A nanobody interface with a bacterial RNA methyltransferase

The binder covers a surface of this RNA methyltransferase made of several loops, a short helix and a spot on a neighbouring strand, where prolines and aliphatic side chains lie among charged ones. The binder is a 126-residue nanobody. All structures and binding outcomes described here come from computation rather than measurement.

Target sequence: MPLPAYALLDNIRSVWNVGSMFRTADAAGLSGLFLTGMTATPPRKDMEKTALGATLSVPWDYWQDSAVAAREIQARGLPLVALEQAPGAQAWDSFDFPFPHCFVVGHEVRGVRPEILDIADHIVEIPMFGTKQSLNVAVSFGILAYQVRRRWLESQA

Starting nanobody sequence: QVQLQESGGGLVQAGGSLRLSCAASGNIFRINIAGWYRQAPGKERELVASINGGGSTKYADSVKGRFTISRDNAKNTVYLQMNSLKPEDTAVYYCAALITLLDPSGYPSDRATLYWGQGTQVTVSS

Numbering is sequential along each chain and follows no antibody scheme. At the start, binder I33, Y37, L47, A96 and L114 gather around the target's P87–G88 loop. Binder R30, N32 and N52 make polar contacts with D118 on the target helix, and binder D110 and R111 meet the target's R110. Each candidate is built on the current lead, initially the starting design, and compared with it.

(1) Predicted affinity for the L98Y variant goes down sharply. In CDR3, binder L98 rests against target L117. The tyrosine keeps that contact, reaches target A86 and E84, and hydrogen-bonds to the latter. These additions do not explain the loss, although burying a larger, partly polar ring may carry a cost. The leucine stays.

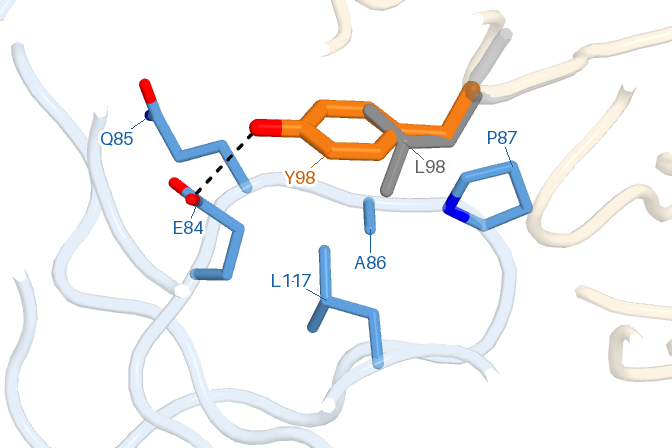
Binder swap L98Y beside target E84, A86 and L117, with the old side chain gray, the new one orange and target residues blue. Each close-up shows one of several predicted models, with close polar atoms joined by dashes; the text goes by what most predictions agree on, which may be fewer bonds.

(2) Introducing I28V/S109L into the binder increases its predicted affinity for the target. Neither position 28 in CDR1 nor position 109 in CDR3 holds a steady target contact before or after, and binder A112 loses its packing against target P114. The contacts leave the gain unexplained, and neither swap can be credited alone. Both are carried forward in the current lead.

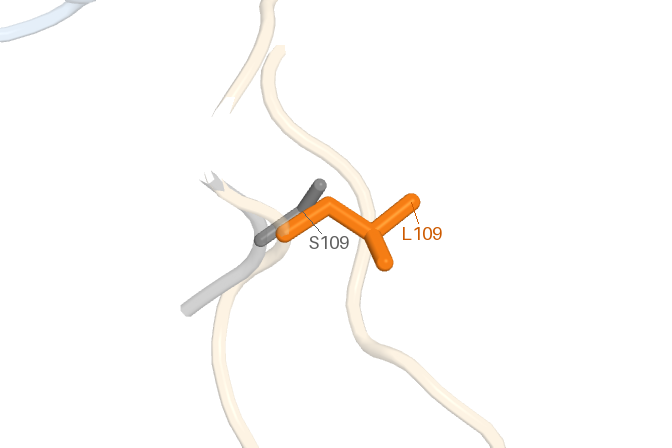
Binder swap S109L, with no target residue near enough to be drawn.

(3) With N32S/R111S in this binder, predicted binding falls steeply. In CDR1, N32 hydrogen-bonds to target D118, whereas the shorter serine only grazes target D118 and P114. In CDR3, S111 still lies against target R110 but lacks the arginine's hydrogen bond to the backbone of target V109. Either missing bond could account for the loss, and neither swap is kept.

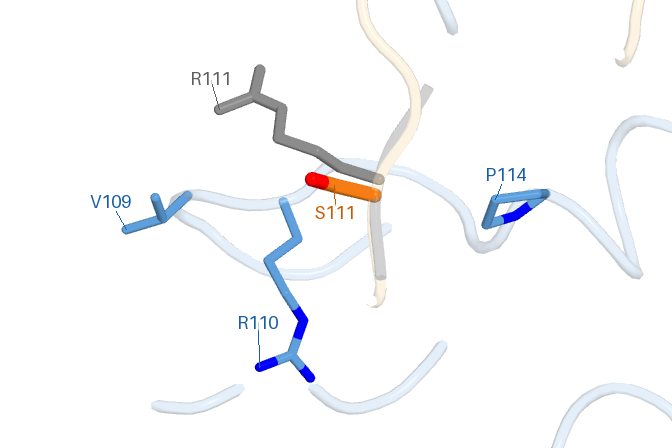
Binder swap R111S near target V109, R110 and P114.

(4) The N32H/A112P variant is dropped, as it is predicted to bind worse. Binder H32 leans on target P114 instead of bonding to target D118, while CDR3 position 112 has only glancing contacts as either alanine or proline. Binder G53 gains a backbone hydrogen bond to target D118, and binder L114 reaches target A86. However, the salt bridge from binder R30 to target D118 disappears, as does the packing of binder I33 on target I123, which suggests that CDR1 sits less well.

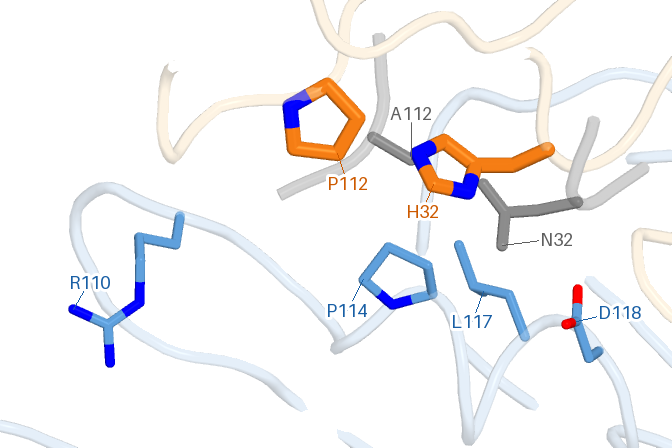
Binder swaps N32H/A112P near target R110, P114, L117 and D118.

(5) Predicted affinity for the R30N/A34Y variant goes down. Both positions are in CDR1. The short, neutral N30 gives up the arginine's salt bridge and packing with target D118, and Y34, like the alanine, only brushes target P87. The cause could be the missing charge pair or a bulky ring that adds no useful contact. The current lead is unchanged.

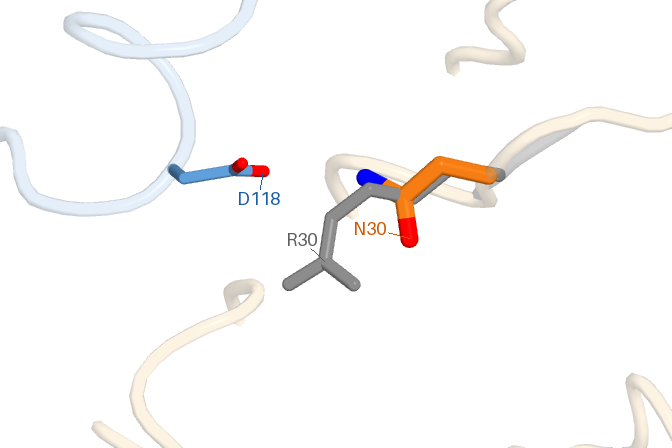
Binder swap R30N beside target D118.

(6) Introducing S56R leaves the binder's predicted affinity about the same. S56 in CDR2 has no steady target contact, and the arginine forms a salt bridge with target D121. Exposed charge pairs often yield little, because they compete with water and restrain a flexible side chain, and that may be the case here. The swap is not adopted.

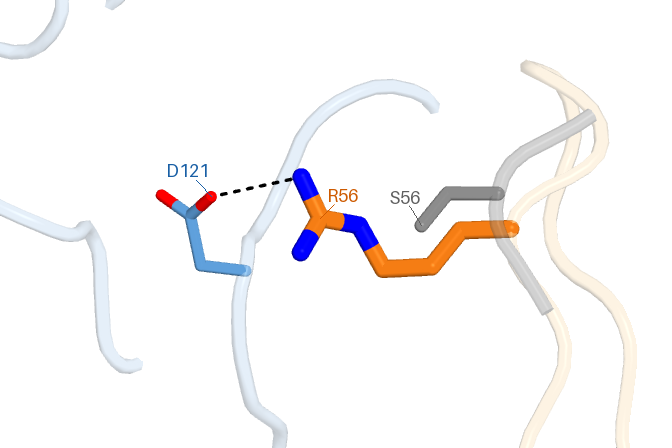
Binder swap S56R beside target D121.

(7) With N52R in this binder, predicted binding goes up. In the current lead, N52 of CDR2 only skims target D118 and A120. The arginine hydrogen-bonds to the backbone of target L117 and A120 and lies against target I123. Its reach plausibly helps in this setting, since backbone carbonyls at the end of a helix are good partners for a guanidinium group. Binder K58 also gains a bond to the backbone of target G88, and binder D110 shifts its packing from target R110 to R113, forming a salt bridge there. N52R joins the current lead.

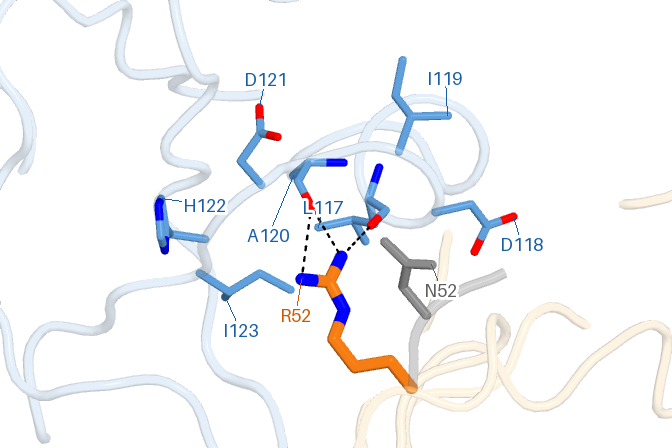
Binder swap N52R beside target L117, D118, A120 and I123.

(8) The N32S/L114I variant is predicted to bind far worse and is discarded. In CDR3, I114 extends the leucine's contact with target P87 to Q85 and A86, but S32 again fails to bond to target D118. Binder R30 loses its salt bridge to that aspartate, and binder I33 and R52 both leave target I123, despite some new contacts along the target helix. N32S is common to this large loss and that of candidate 3, which casts suspicion on it without isolating it.

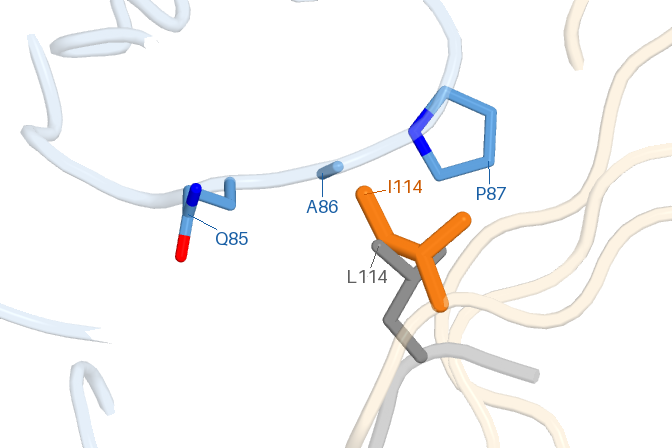
Binder swap L114I beside target Q85, A86 and P87.

(9) Predicted affinity for the G53R/G54A variant goes up. Neither CDR2 glycine has a steady target contact. R53 now packs against target D118, while A54 makes no lasting contact. A positive side chain should suit this acidic spot, and replacing two glycines may stiffen the loop, but the contributions cannot be separated. Both swaps enter the current lead.

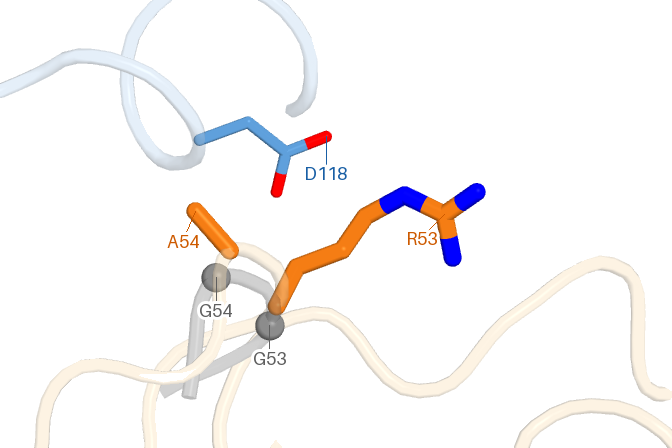
Binder swaps G53R/G54A near target D118.

(10) Introducing D110E into the binder decreases its predicted affinity. In CDR3, D110 packs and forms a salt bridge with target R113, and its backbone hydrogen-bonds to target R110. The glutamate merely rests against target R110. Because the charge is conserved, the extra methylene seems to spoil the geometry of the pairing. The aspartate is retained.

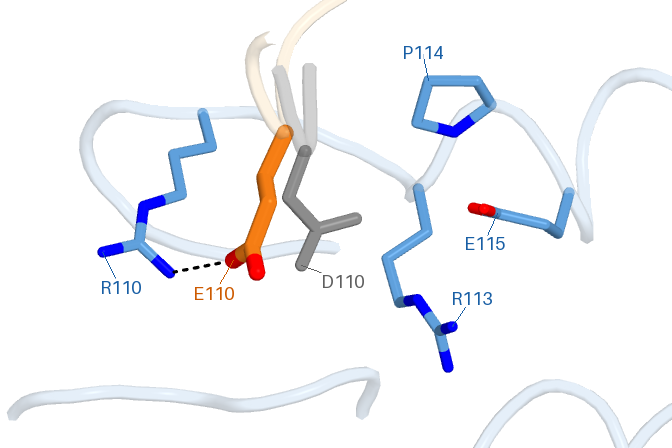
Binder swap D110E near target R110 and R113.

(11) With the reversion R52N, predicted binding stays put. The asparagine keeps a bond to the backbone of target A120 and packs on target D118, but gives up target L117 and I123. Binder R53 and A54 form backbone-to-backbone hydrogen bonds with target D118, and binder K58 switches from the backbone of target G88 to that of D121. Binder T100 and D110 lose their packing on target P114 and R113, respectively. The remodelled CDR2 apparently has another way to hold this site, making the arginine less important than in candidate 7. The current lead keeps R52.

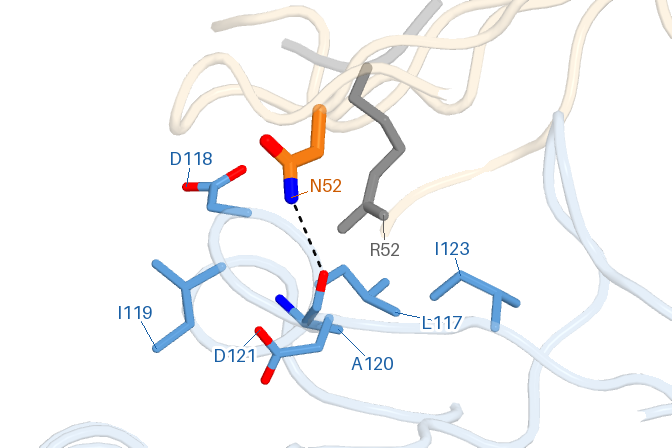
Binder swap R52N beside target L117, D118, A120 and I123.

(12) The R52K/R53L variant is set aside, with weaker predicted binding. Binder K52 bonds to the backbone of target A120 and D121, losing the arginine's contacts with target L117 and I123. Binder L53 still packs on target D118, but places a nonpolar group beside a carboxylate. Since position 52 tolerates asparagine, the lost charge at 53 is a reasonable suspect, though lysine may also fit poorly.

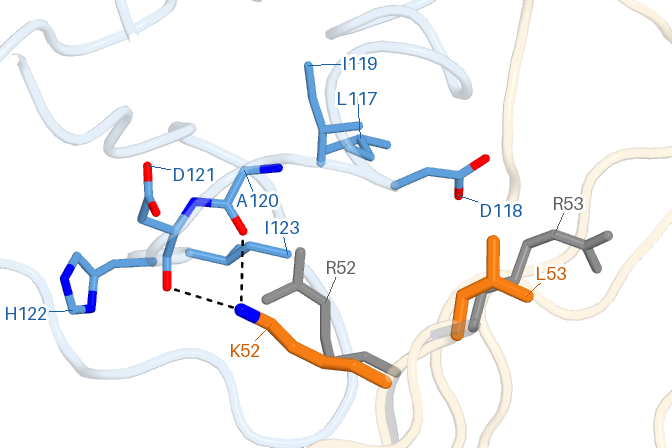
Binder swaps R52K/R53L near target L117, D118, A120, D121 and I123.

(13) Predicted affinity for the L109D/L114F variant goes down. Binder D109 loses the leucine's faint contact with target P114, while binder F114 spreads over target Q85, A86 and P87. Elsewhere, binder R53, T100 and D110 stop packing on target D118, P114 and R113, respectively. As in candidate 8, broader contact at position 114 accompanies losses elsewhere, though the second swap may be responsible. Neither is carried forward.

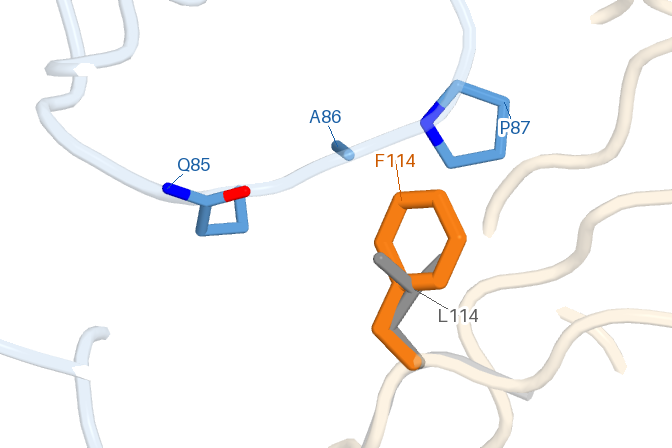
Binder swap L114F beside target Q85, A86 and P87.

(14) Introducing R30I/R52N leaves predicted affinity essentially unchanged. Neither new residue contacts the target steadily, so the salt bridge from binder R30 to target D118 and the backbone bonds of binder R52 are gone. Binder T100 also leaves target P114. The contacts do not explain this tolerance, but the R30 bridge appears dispensable here, perhaps because binder R53 supplies a nearby positive charge. The current lead stands.

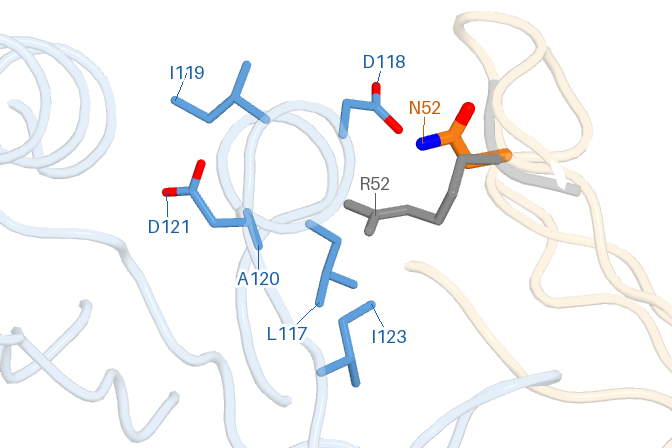
Binder swap R52N near target L117, D118, A120 and I123.

(15) With D110Y in this binder, predicted binding drops sharply. The tyrosine lies against target R110 but loses the backbone bond to it and the pairing with target R113. The disturbance reaches CDR1, where binder R30 and N32 lose their polar contacts with target D118 and N32 instead packs on target P114. Together with D110E, this suggests that the site needs a short acidic side chain. The swap is rejected.

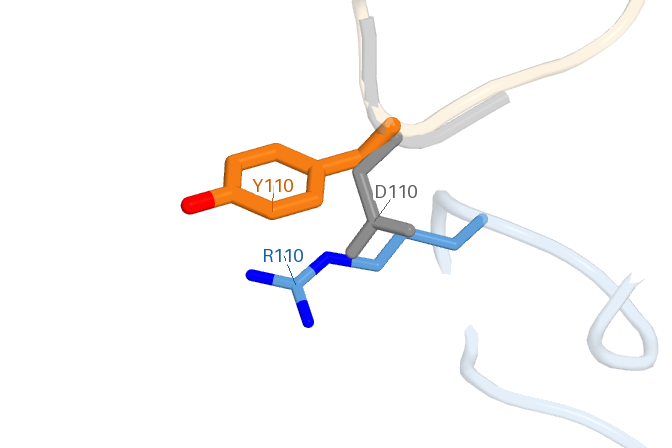
Binder swap D110Y near target R110, with the old binder laid onto the new pose.

(16) The A34R variant is also dropped, with far weaker predicted binding. Like the alanine, R34 hardly touches target P87. Binder R30, S50 and L98 gain some packing, but binder N32 loses its bond to target D118 and binder D110 separates from target R113. A long, charged residue here probably crowds its neighbours and shifts the binder, and bulk could likewise explain the loss with A34Y in candidate 5.

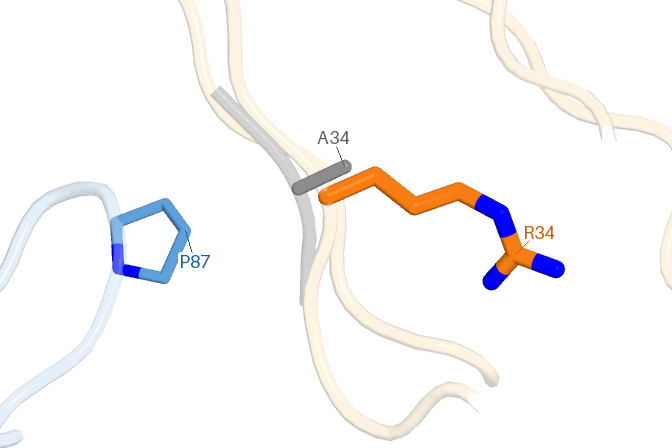
Binder swap A34R beside target P87.

(17) Predicted affinity for the I33W variant goes down sharply. In CDR1, I33 packs between target P87 and I123. With tryptophan, the complex cannot be modelled reliably, so no new contacts can be assigned. The indole is probably too large for a space that suits isoleucine, and the swap is not kept.

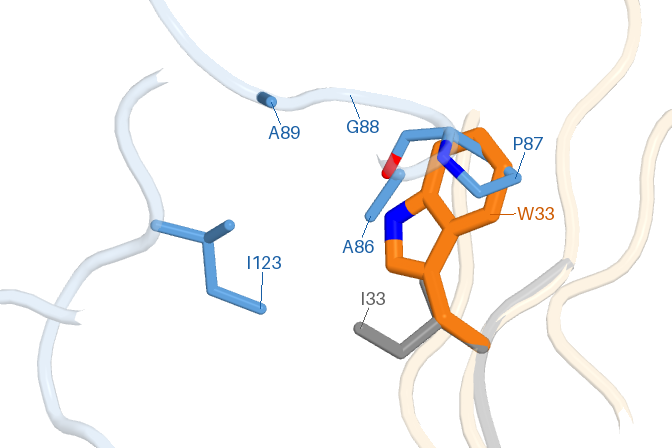
Binder swap I33W near target P87, G88 and I123, with the variant laid onto the earlier design's pose.

The best design overall is candidate 9, which carries I28V/N52R/G53R/G54A/S109L. Its interface is modelled with confidence, and it is predicted to bind far better than the starting nanobody.

Final nanobody sequence: QVQLQESGGGLVQAGGSLRLSCAASGNVFRINIAGWYRQAPGKERELVASIRRAGSTKYADSVKGRFTISRDNAKNTVYLQMNSLKPEDTAVYYCAALITLLDPSGYPLDRATLYWGQGTQVTVSS

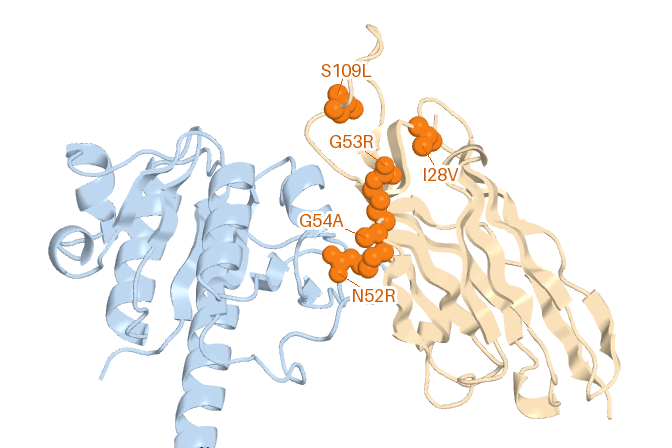
The final complex, with the target pale blue, the binder pale orange and the side chains that differ from the start as orange spheres.

The predictions favor a close, modestly sized nonpolar fit around the target's P87–G88 loop, with isoleucine at binder position 33 and alanine at 34. Binder Y37, L47 and L114 complete this patch, although the first two are never varied and the third only in pairs. Nearby, leucine is preferred to tyrosine at binder position 98.

At target D118 and the backbone following it, the predictions favor hydrogen-bond donors and positive charge: binder N32, supported only by paired swaps, and R53 together with A54. Binder R52 helps while positions 53 and 54 are glycines, but afterwards asparagine does about as well, and R30 is then replaceable too. The target's V109–R113 loop is best met by aspartate at binder position 110, with R111 bonding to the target backbone alongside. Binder V28 and L109 are favored as a pair for no evident structural reason.

The changes to avoid are bulk at binder positions 33, 34 and 98, a longer or aromatic residue at 110, and swaps that break the bond from binder N32 to target D118. An added contact, even a salt bridge to target D121, does not by itself improve predicted binding.